# Fitting a nanobody to a GNAT acetyltransferase

A surface that mixes oily patches with charges of both signs poses an awkward chemical problem. Burying nonpolar groups pays, but any charge buried along the way needs a partner to replace the water it loses. This site, on a GNAT acetyltransferase domain-containing protein from Actinomycetes, combines proline-bearing loops with strands that display aromatic, acidic and basic side chains.

Target sequence: MTLLEVRPLTARDHSAVAAVLSNDNGYAERVLGRPSRLQDVDELMASRPPGTSADQKPSLGLWVDNDLVGVAELMSDFPELGTNYLGVLQIRADCQGQGLARAFHDQIAATFQEARRWRLTVVDTNSDVQGFWERMGYEQTGESRPWNSGSGVEHSVFVMERDAE

Starting nanobody: QVQLVESGGGLVQAGDSLRLSCAASGLTFKDYIMGWFRQAPGREREFVASINRSGRTKYGTDSVKGRFAISRDNAKNTMYLQMNSLKPEDTAVYYCAALPVDTPKWSYDYWGQGTQVTVSS

Here is the predicted structure of the unmutated complex.
Amino acid sequence: MTLLEVRPLTARDHSAVAAVLSNDNGYAERVLGRPSRLQDVDELMASRPPGTSADQKPSLGLWVDNDLVGVAELMSDFPELGTNYLGVLQIRADCQGQGLARAFHDQIAATFQEARRWRLTVVDTNSDVQGFWERMGYEQTGESRPWNSGSGVEHSVFVMERDAE
Amino acid sequence: QVQLVESGGGLVQAGDSLRLSCAASGLTFKDYIMGWFRQAPGREREFVASINRSGRTKYGTDSVKGRFAISRDNAKNTMYLQMNSLKPEDTAVYYCAALPVDTPKWSYDYWGQGTQVTVSS
């Protein structure tokens, strides 16, 4: 009975995004080796791979009754033409367990229908989310890579993909 | 242990050409977006060019586009920057960088130590 709204994040949302990223049920510690910090907000909203355009990197919020409860970032046509990469999709920890991550992802996929494929990674220290992504139609590709979070600990990341419909 | 090693820098005259190389080891080279950056003293590091896994290229400014050409040879794990019609304002340390395409955060994780290019008038 609540209003769900997905729309782009703007500079006015900076404090609200910081609140979502800090309310993370330990995600930043598991993946980055540290608590979230204000620079993570700037990175979510502005950082992109060199050689890509700002148009390729939408940063989106999920609002429930004017309350920002989730954030996502993606790259269109990345790493290849026709693939959209989902870099982050995070629901505020006190709002988890209510189907909001699925609702957010479904609206993102409905908005960016030009992609032939969706692609994401799961970090080894966050592997519990693999079941969620499988239920969303993603499959492991068998690809994996080392990744250094900046904490001095090397992680493995595992690639998952879903064909668009 | 990823290593990126630049070579081919030096002192040249305005109008000359130089070709930089970046040899990569410790990574699956074909899976990375590769890029060149440069930094002049007292200035911020600036994007010069990148080349993705399929060979599509991007260039940082109009003054670089048309004079510089990035390329890659996946069989040799090497990226190149051909720099033509060099100008004194191209004087900088040139860095190669590798971006893993399948990463939770989009930043270059690997950087070379740099090679100096000096263009005298």
């Amino acid at each position: 009975m609540t209003l769900l709204e997905v729309r782009p994040l703007t500079a006015r949302d900076h404090s609200a995004v910081a609140a979502v990223l800090s309310n993370d049920n330990g995600y930043a510690e598991r993946v980055l080796g540290r608590p979230s910090r204000l620079q993570d907000v700037d990175e979510l909203m502005a950082s992109r791979p060199p050689g890509t355009s700002a148009d390729q990197k939408p940063s989106l919020g999920l609002w429930v009754d004017n309350d920002l409860v989730g954030v996502a970032e993606l790259m269109s046509d990345f790493p290849e033409l026709g693939t959209n990469y989902l870099g982050v999709l995070q629901i505020r920890a006190d709002c988890q367990g209510q189907g909001l991550a699925r609702a957010f992802h479904d609206q993102i996929a409905a908005t960016f229908q030009e992609a032939r494929r969706w692609r994401l990674t799961v970090v080894d220290t966050n592997s519990d989310v693999q079941g969620f992504w499988e239920r969303m139609g993603y499959e492991q590709t068998g690809e994996s890579r080392p990744w250094n979070s900046g904490s001095g600990v090397e992680h493995s990341v595992f690639v998952m993909e879903r064909d668009a419909e | 242990q990823v290593q990126l090693v630049e070579s081919g820098g030096g002192l040249v005259q305005a109008g000359d050409s130089l070709r930089l190389s970046c040899a990569a080891s410790g990574l699956t080279f074909k899976d990375y977006i590769m890029g060149w950056f440069r930094q002049a003293p007292g200035r911020e590091r600036e994007f010069v060019a990148s080349i993705n896994r399929s060979g599509r290229t991007k260039y940082g400014t109009d003054s670089v586009k048309g004079r510089f050409a990035i390329s890659r040879d996946n069989a040799k794990n090497t990226m190149y920057l051909q720099m033509n019609s060099l100008k004194p304002e191209d004087t900088a340390v040139y860095y190669c960088a590798a971006l893993p395409v399948d990463t939770p955060k989009w930043s270059y994780d690997y950087w070379g130590q740099g090679t100096q290019v000096t263009v005298s008038s």

All structures and binding outcomes here are computed predictions, with no assay behind them. Residues are numbered sequentially along each chain, without an antibody numbering scheme. Substitutions are always in the nanobody, and each mutant is built on and compared with the best design so far.

## 1. R53G+V101T+W106Y

This mutant is predicted to be damaging. In the starting design, CDR2 residue R53 forms a salt bridge with target E80, while in CDR3, V101 rests on target P79 and W106 lies among target R48, P49, E73, M75 and Y85. The mutant has no reliable bound structure, leaving the cause open, and the start is retained.

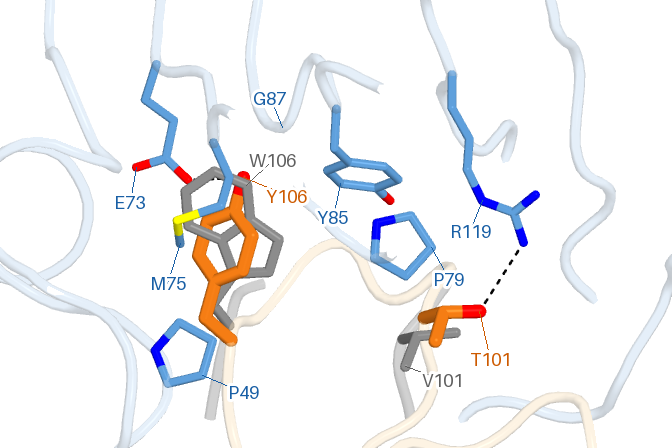
W106Y and V101T near target P49, M75, P79 and R119, with old side chains gray, new ones orange and target residues blue. These views use one predicted model apiece and draw its polar contacts as dashes; the description keeps to bonds found in a majority of the models.

## 2. S50L+D102L

The pair is computed to be unfavorable and is dropped. S50 in CDR2 only grazes target P50 and G51, whereas D102 in CDR3 forms salt bridges with target R119 and R145. Leucine might suit that basic patch poorly or crowd position 50, but the mutant's placement is too uncertain to tell.

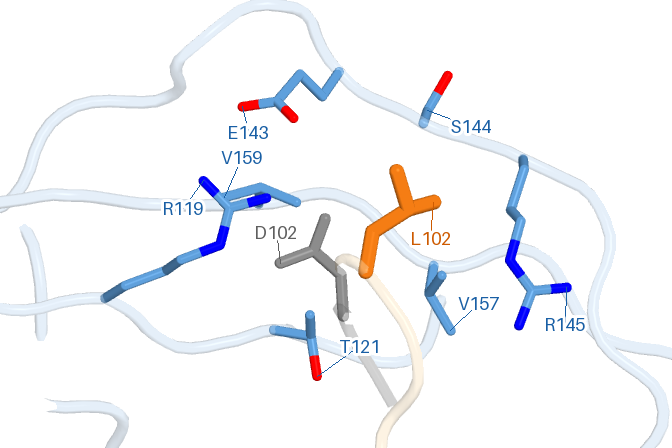
D102L beside target R119, T121, E143 and R145.

## 3. R53G+K58R+W106Y

These substitutions are predicted to be advantageous, giving a new best design so far. G53 gives up the salt bridge to target E80 but also removes a positive charge near target R119, and the nanobody's N52 and S54 now hydrogen-bond to that glutamate. In CDR2, where K58 simply touched target G51, R58 hydrogen-bonds to its backbone and leans on target T52.

Y106 loses tryptophan's backbone hydrogen bond to target S47, yet keeps the surrounding packing, reaches target F78 and hydrogen-bonds to target E73. Nanobody T103 loses its hydrogen bond to target W147. Since R53G and W106Y also appear in mutant 1, their value seems to depend on the accompanying substitutions.

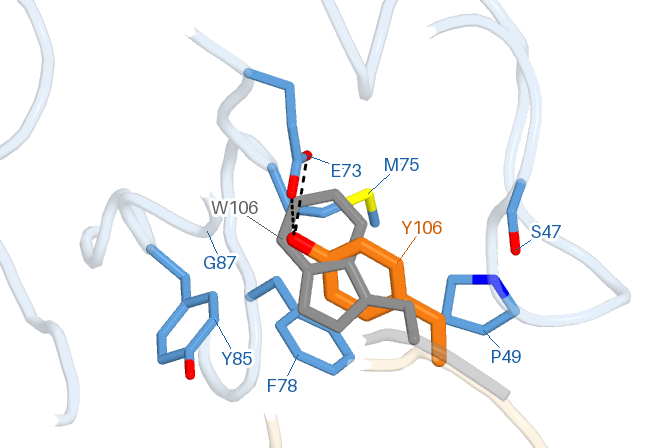
W106Y among target P49, E73, M75, F78 and Y85.

## 4. D31W+R56I

This combination is predicted to be harmful and is set aside. W31 in CDR1 still touches target R145 but cannot keep aspartate's salt bridge. I56 in CDR2 loses arginine's hydrogen bond to the target D77 backbone and its contact with target L81. Nanobody N52 also stops bonding to target E80, so lost polar pairings are a plausible cost.

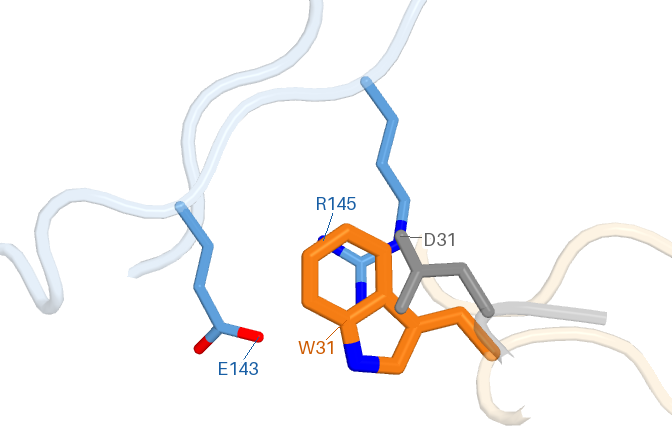
D31W next to target E143 and R145.

## 5. N52E+K105R+Y106Q

The trio is computed to be highly unfavorable, with no dependable complex. N52E puts an acid where asparagine bonded to target E80 and the P79 backbone, inviting repulsion. K105R keeps a CDR3 positive charge near target R34, and Y106Q removes a well-surrounded aromatic ring. Any of these could contribute, and none is kept.

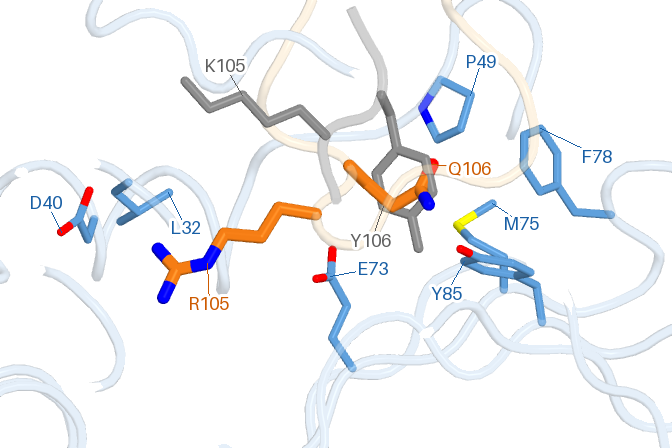
Y106Q and K105R with target L32, D40, E73, M75 and Y85.

## 6. D31N+R56Y+Y106D

Predicted to be severely damaging, this mutant is also discarded. D31N neutralizes a partner of target R145, and R56Y replaces the side chain bonded to the target D77 backbone. Y106D puts an acid where tyrosine met target M75, F78 and E73. That looks chemically costly, although no trustworthy structure emerges to confirm it.

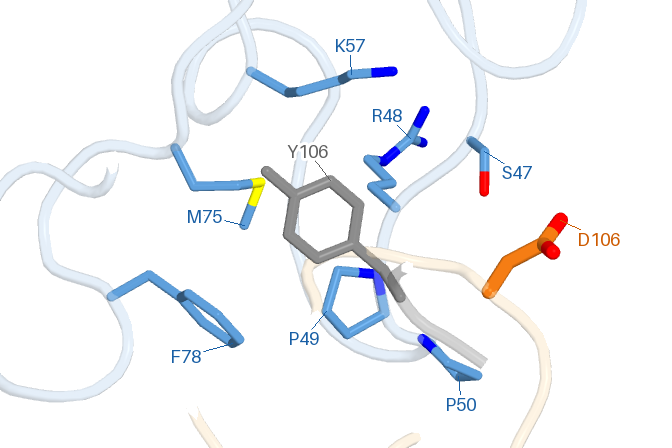
Y106D, overlaid on the earlier design's pose, near target R48, P49, M75 and F78.

## 7. V101T+D109E

Together these are predicted to be helpful, and both are carried forward. Threonine, shaped much like valine, keeps the contact with target P79 while adding side-chain and backbone hydrogen bonds to target R119. In CDR3, D109 had no consistent partner, but the longer E109 forms a salt bridge with target R145. Nanobody L99 also gains contact with target F78.

The design now contains every substitution from mutant 1, a reminder that a poor combination need not condemn its parts.

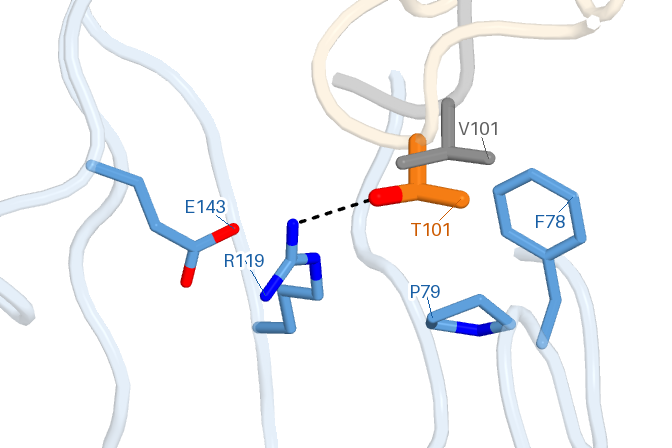
V101T alongside target F78, P79, R119 and E143.

## 8. S54R+L99F

The computed result is strongly unfavorable, so neither substitution stays. R54 in CDR2 gains a salt bridge with target E80, but the hydrogen bonds from nanobody S54 and N52 to that residue disappear. F99 in CDR3 adds target P50 to leucine's contacts with target P49 and F78, while nanobody I33 loses target P79. The larger side chains may disturb a close fit.

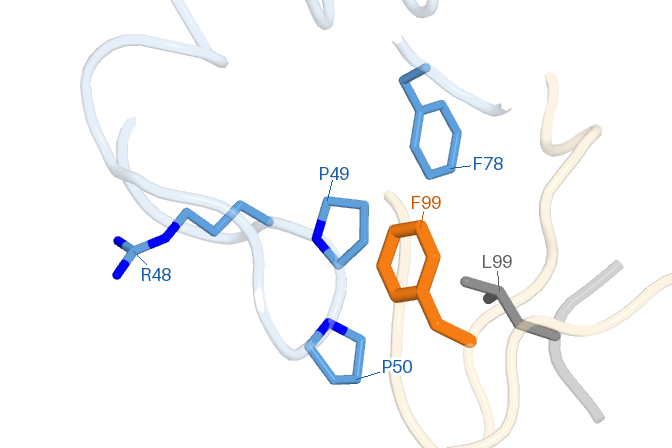
L99F against target R48, P49, P50 and F78.

## 9. T101D+D102Y+Y106W

This CDR3 set is predicted to be very harmful and is not retained. It replaces the threonine bonded to target R119, removes a salt bridge to target R145 and gives up the hydroxyl at 106 that suits target E73. No credible pose results. Tryptophan fits at 106 in the starting design, so it is hard to blame alone.

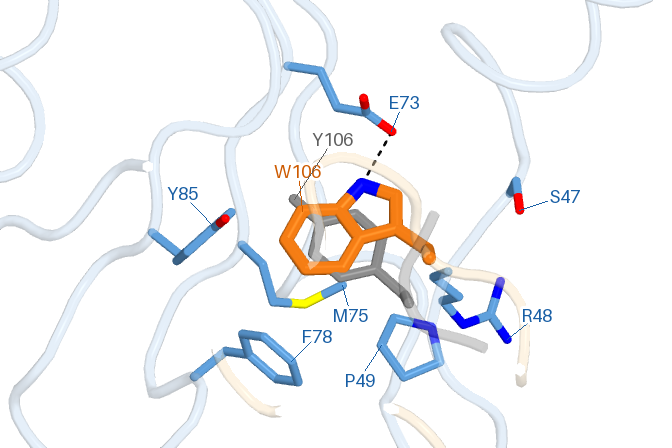
Y106W surrounded by target P49, E73, M75, F78 and Y85.

## 10. R56N+D102N

The pair is predicted to be tolerated, with essentially no change, and the best design so far stands. N56 trades a hydrogen bond to the target D77 backbone for contact with target L81. N102 still touches target R145 but loses the salt bridge and a backbone hydrogen bond to target T121. Nanobody T103 settles against target R145 and W147, perhaps offsetting these and other scattered losses.

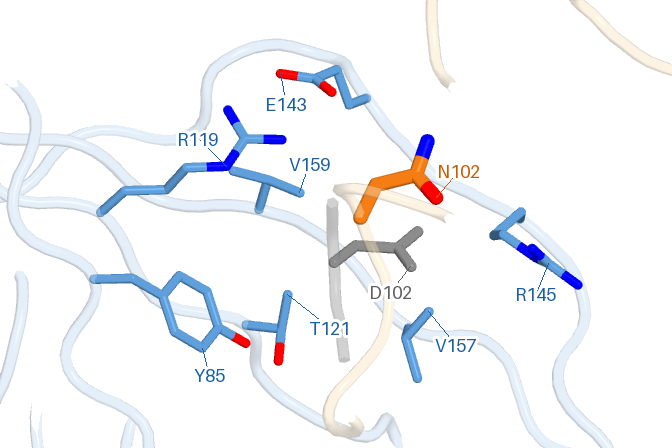
D102N near target R119, T121, E143 and R145.

## 11. L99S+Y106S

These serines are computed to be deeply unfavorable and are left behind. L99 and Y106 both lie against target P49 and F78, so shrinking them together probably leaves that nonpolar surface poorly covered. Serine has a hydroxyl but is likely too short to reach target E73 as tyrosine does. The mutant's binding mode is unresolved.

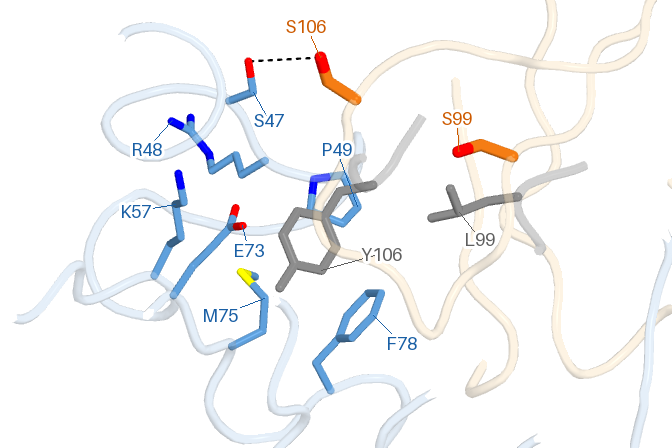
Y106S and L99S with target P49, E73, M75 and F78.

## 12. I33M+R58T+T101K

This mutant is predicted to be heavily damaging and goes no further. M33 in CDR1 keeps target F78 but loses target P79. T58 touches target G51 without arginine's hydrogen bonds to that backbone and to target Q56. K101 gains a salt bridge with target E143, but sits near the positive target R119 that threonine bonded to. New backbone hydrogen bonds elsewhere in CDR3 apparently fail to compensate.

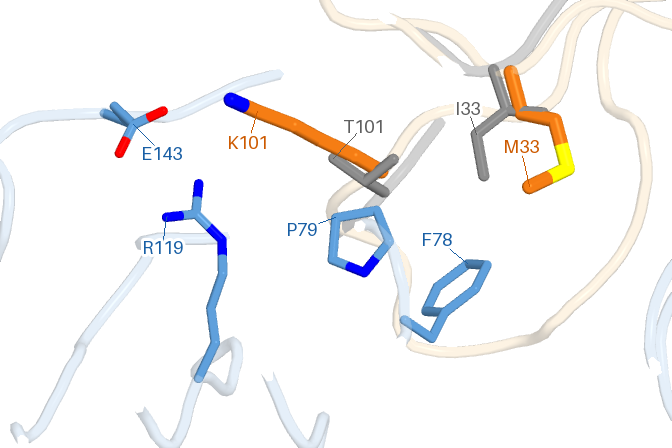
T101K and I33M beside target F78, P79, R119 and E143.

## 13. N52D+R56K+P104F

The prediction is markedly unfavorable, and all three are dropped. N52D replaces a hydrogen-bond donor with an acid beside target E80. R56K alters the group bonded to the target D77 backbone, and P104F swaps a compact, rigid CDR3 residue next to target G87 for a bulky ring. Repulsion or crowding could be responsible, but no pose is secure enough to say.

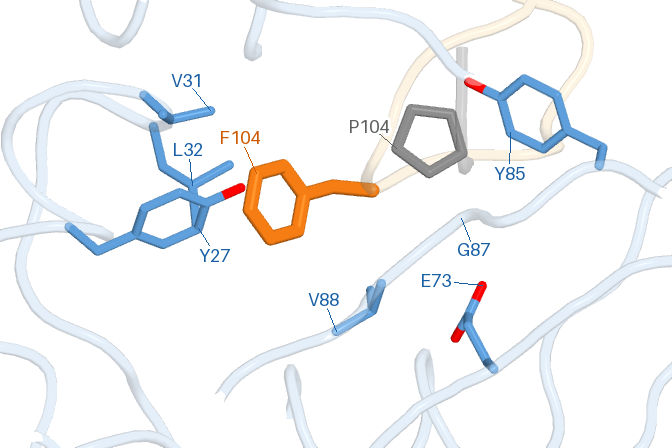
P104F near target Y27, L32, Y85 and G87.

## 14. I33V+Y110R

Both substitutions are abandoned, as the pair is predicted to be extremely harmful. Valine shortens a side chain resting on target F78 and P79. Y110 in CDR3 only brushes target R145, where an arginine could meet repulsion. The mutant cannot be placed reliably, and these modest contacts do not fully explain so large a loss.

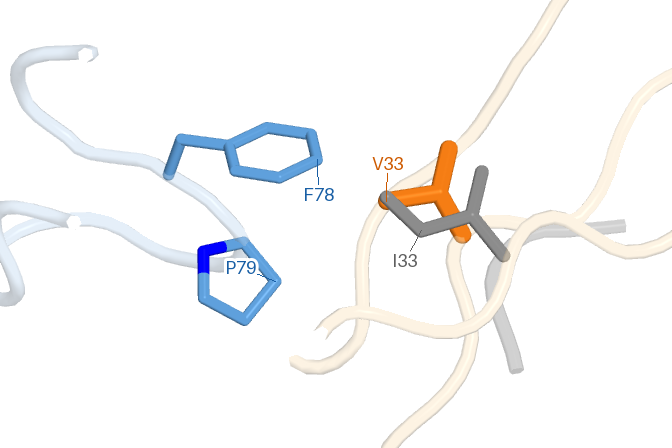
I33V facing target F78 and P79.

## 15. G53E+R56E+E109I

This set is computed to be sharply unfavorable, yields no convincing complex and is not kept. G53 and R56 hydrogen-bond to target E80 and the D77 backbone, respectively, so the glutamates bring negative charge to an already acidic loop. E109I also removes a salt bridge with target R145. Electrostatics may be working against the mutant in both places.

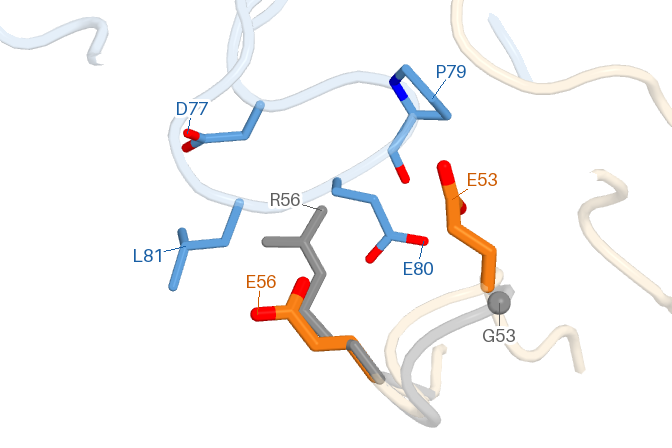
R56E and G53E, overlaid on the earlier design's pose, by target D77, P79, E80 and L81.

## 16. R58H+E109Y

The exchange is predicted to be very damaging, leaving the best design so far unchanged. Histidine probably lacks the reach that lets R58 engage target G51, T52 and Q56, and tyrosine cannot reproduce the salt bridge from E109 to target R145. Without a reliable structure, the effects remain inseparable.

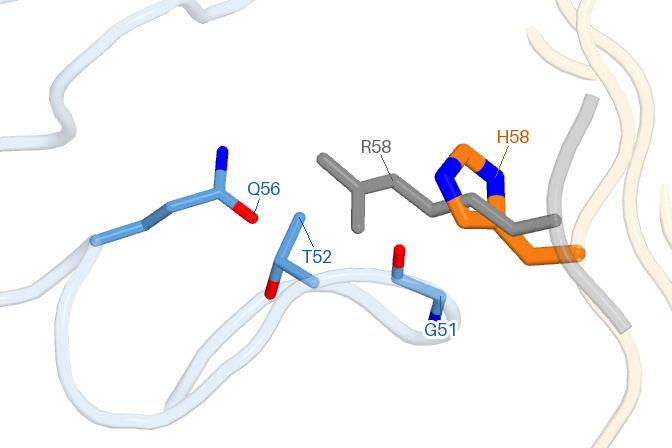
R58H near target G51, T52 and Q56.

## 17. T57S+D102N

This pair is predicted to be advantageous and is adopted. Neither threonine nor serine at CDR2 position 57 makes lasting contact with the target. N102 gives up aspartate's salt bridge with target R145 and backbone hydrogen bond to target T121, keeping only glancing contacts. Nanobody R56 loses its bond to the target D77 backbone.

As in mutant 10, nanobody T103 gains contact with target R145 and W147, suggesting that D102N lets the loop resettle. The contacts do not clearly explain why this pairing fares better.

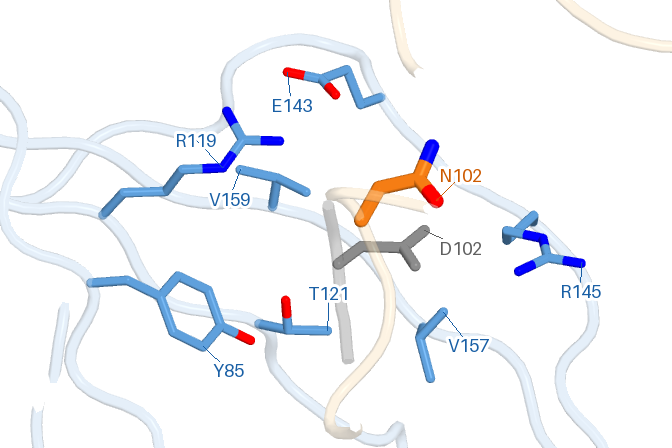
D102N among target R119, T121, E143, R145 and V159.

## What this target wants from a binder

The overall best design is mutant 17, carrying R53G+T57S+K58R+V101T+D102N+W106Y+D109E. Its predicted binding is far better than the start's, and its interface is modelled with confidence.

Final nanobody: QVQLVESGGGLVQAGDSLRLSCAASGLTFKDYIMGWFRQAPGREREFVASINGSGRSRYGTDSVKGRFAISRDNAKNTMYLQMNSLKPEDTAVYYCAALPTNTPKYSYEYWGQGTQVTVSS

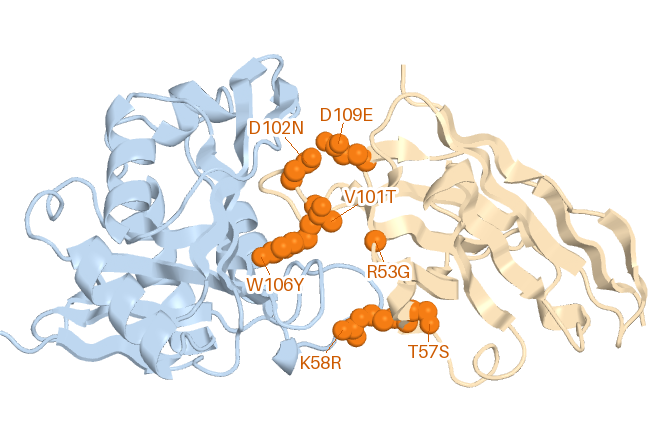
The final complex, with the target pale blue, the nanobody pale orange and side chains that differ from the start as orange spheres.

Every mutant changes several residues, so individual preferences are inferences. The predictions favor an aromatic residue at nanobody position 106, with tyrosine able both to cover target P49, M75 and F78 and to bond to target E73. Nonpolar support comes from nanobody I33 on target F78 and P79, L99 on target P49, and F37, F47 and Y108 on target P50.

In CDR2, the predictions favor small, neutral residues, N52, G53 and S54, hydrogen-bonding to target E80, with the long R58 reaching target G51 and Q56. In CDR3, they favor T101 between target P79 and R119, T103 and P104 against target W147, and E109 paired with target R145. Nanobody K105 forms a salt bridge with target E43, while position 102 can do without a charge.

The predictions argue against acids facing target D77 and E80, small polar residues at nanobody position 106, and bulky or nonpolar replacements for well-placed polar partners. They also caution against adding a salt bridge at the expense of existing hydrogen bonds.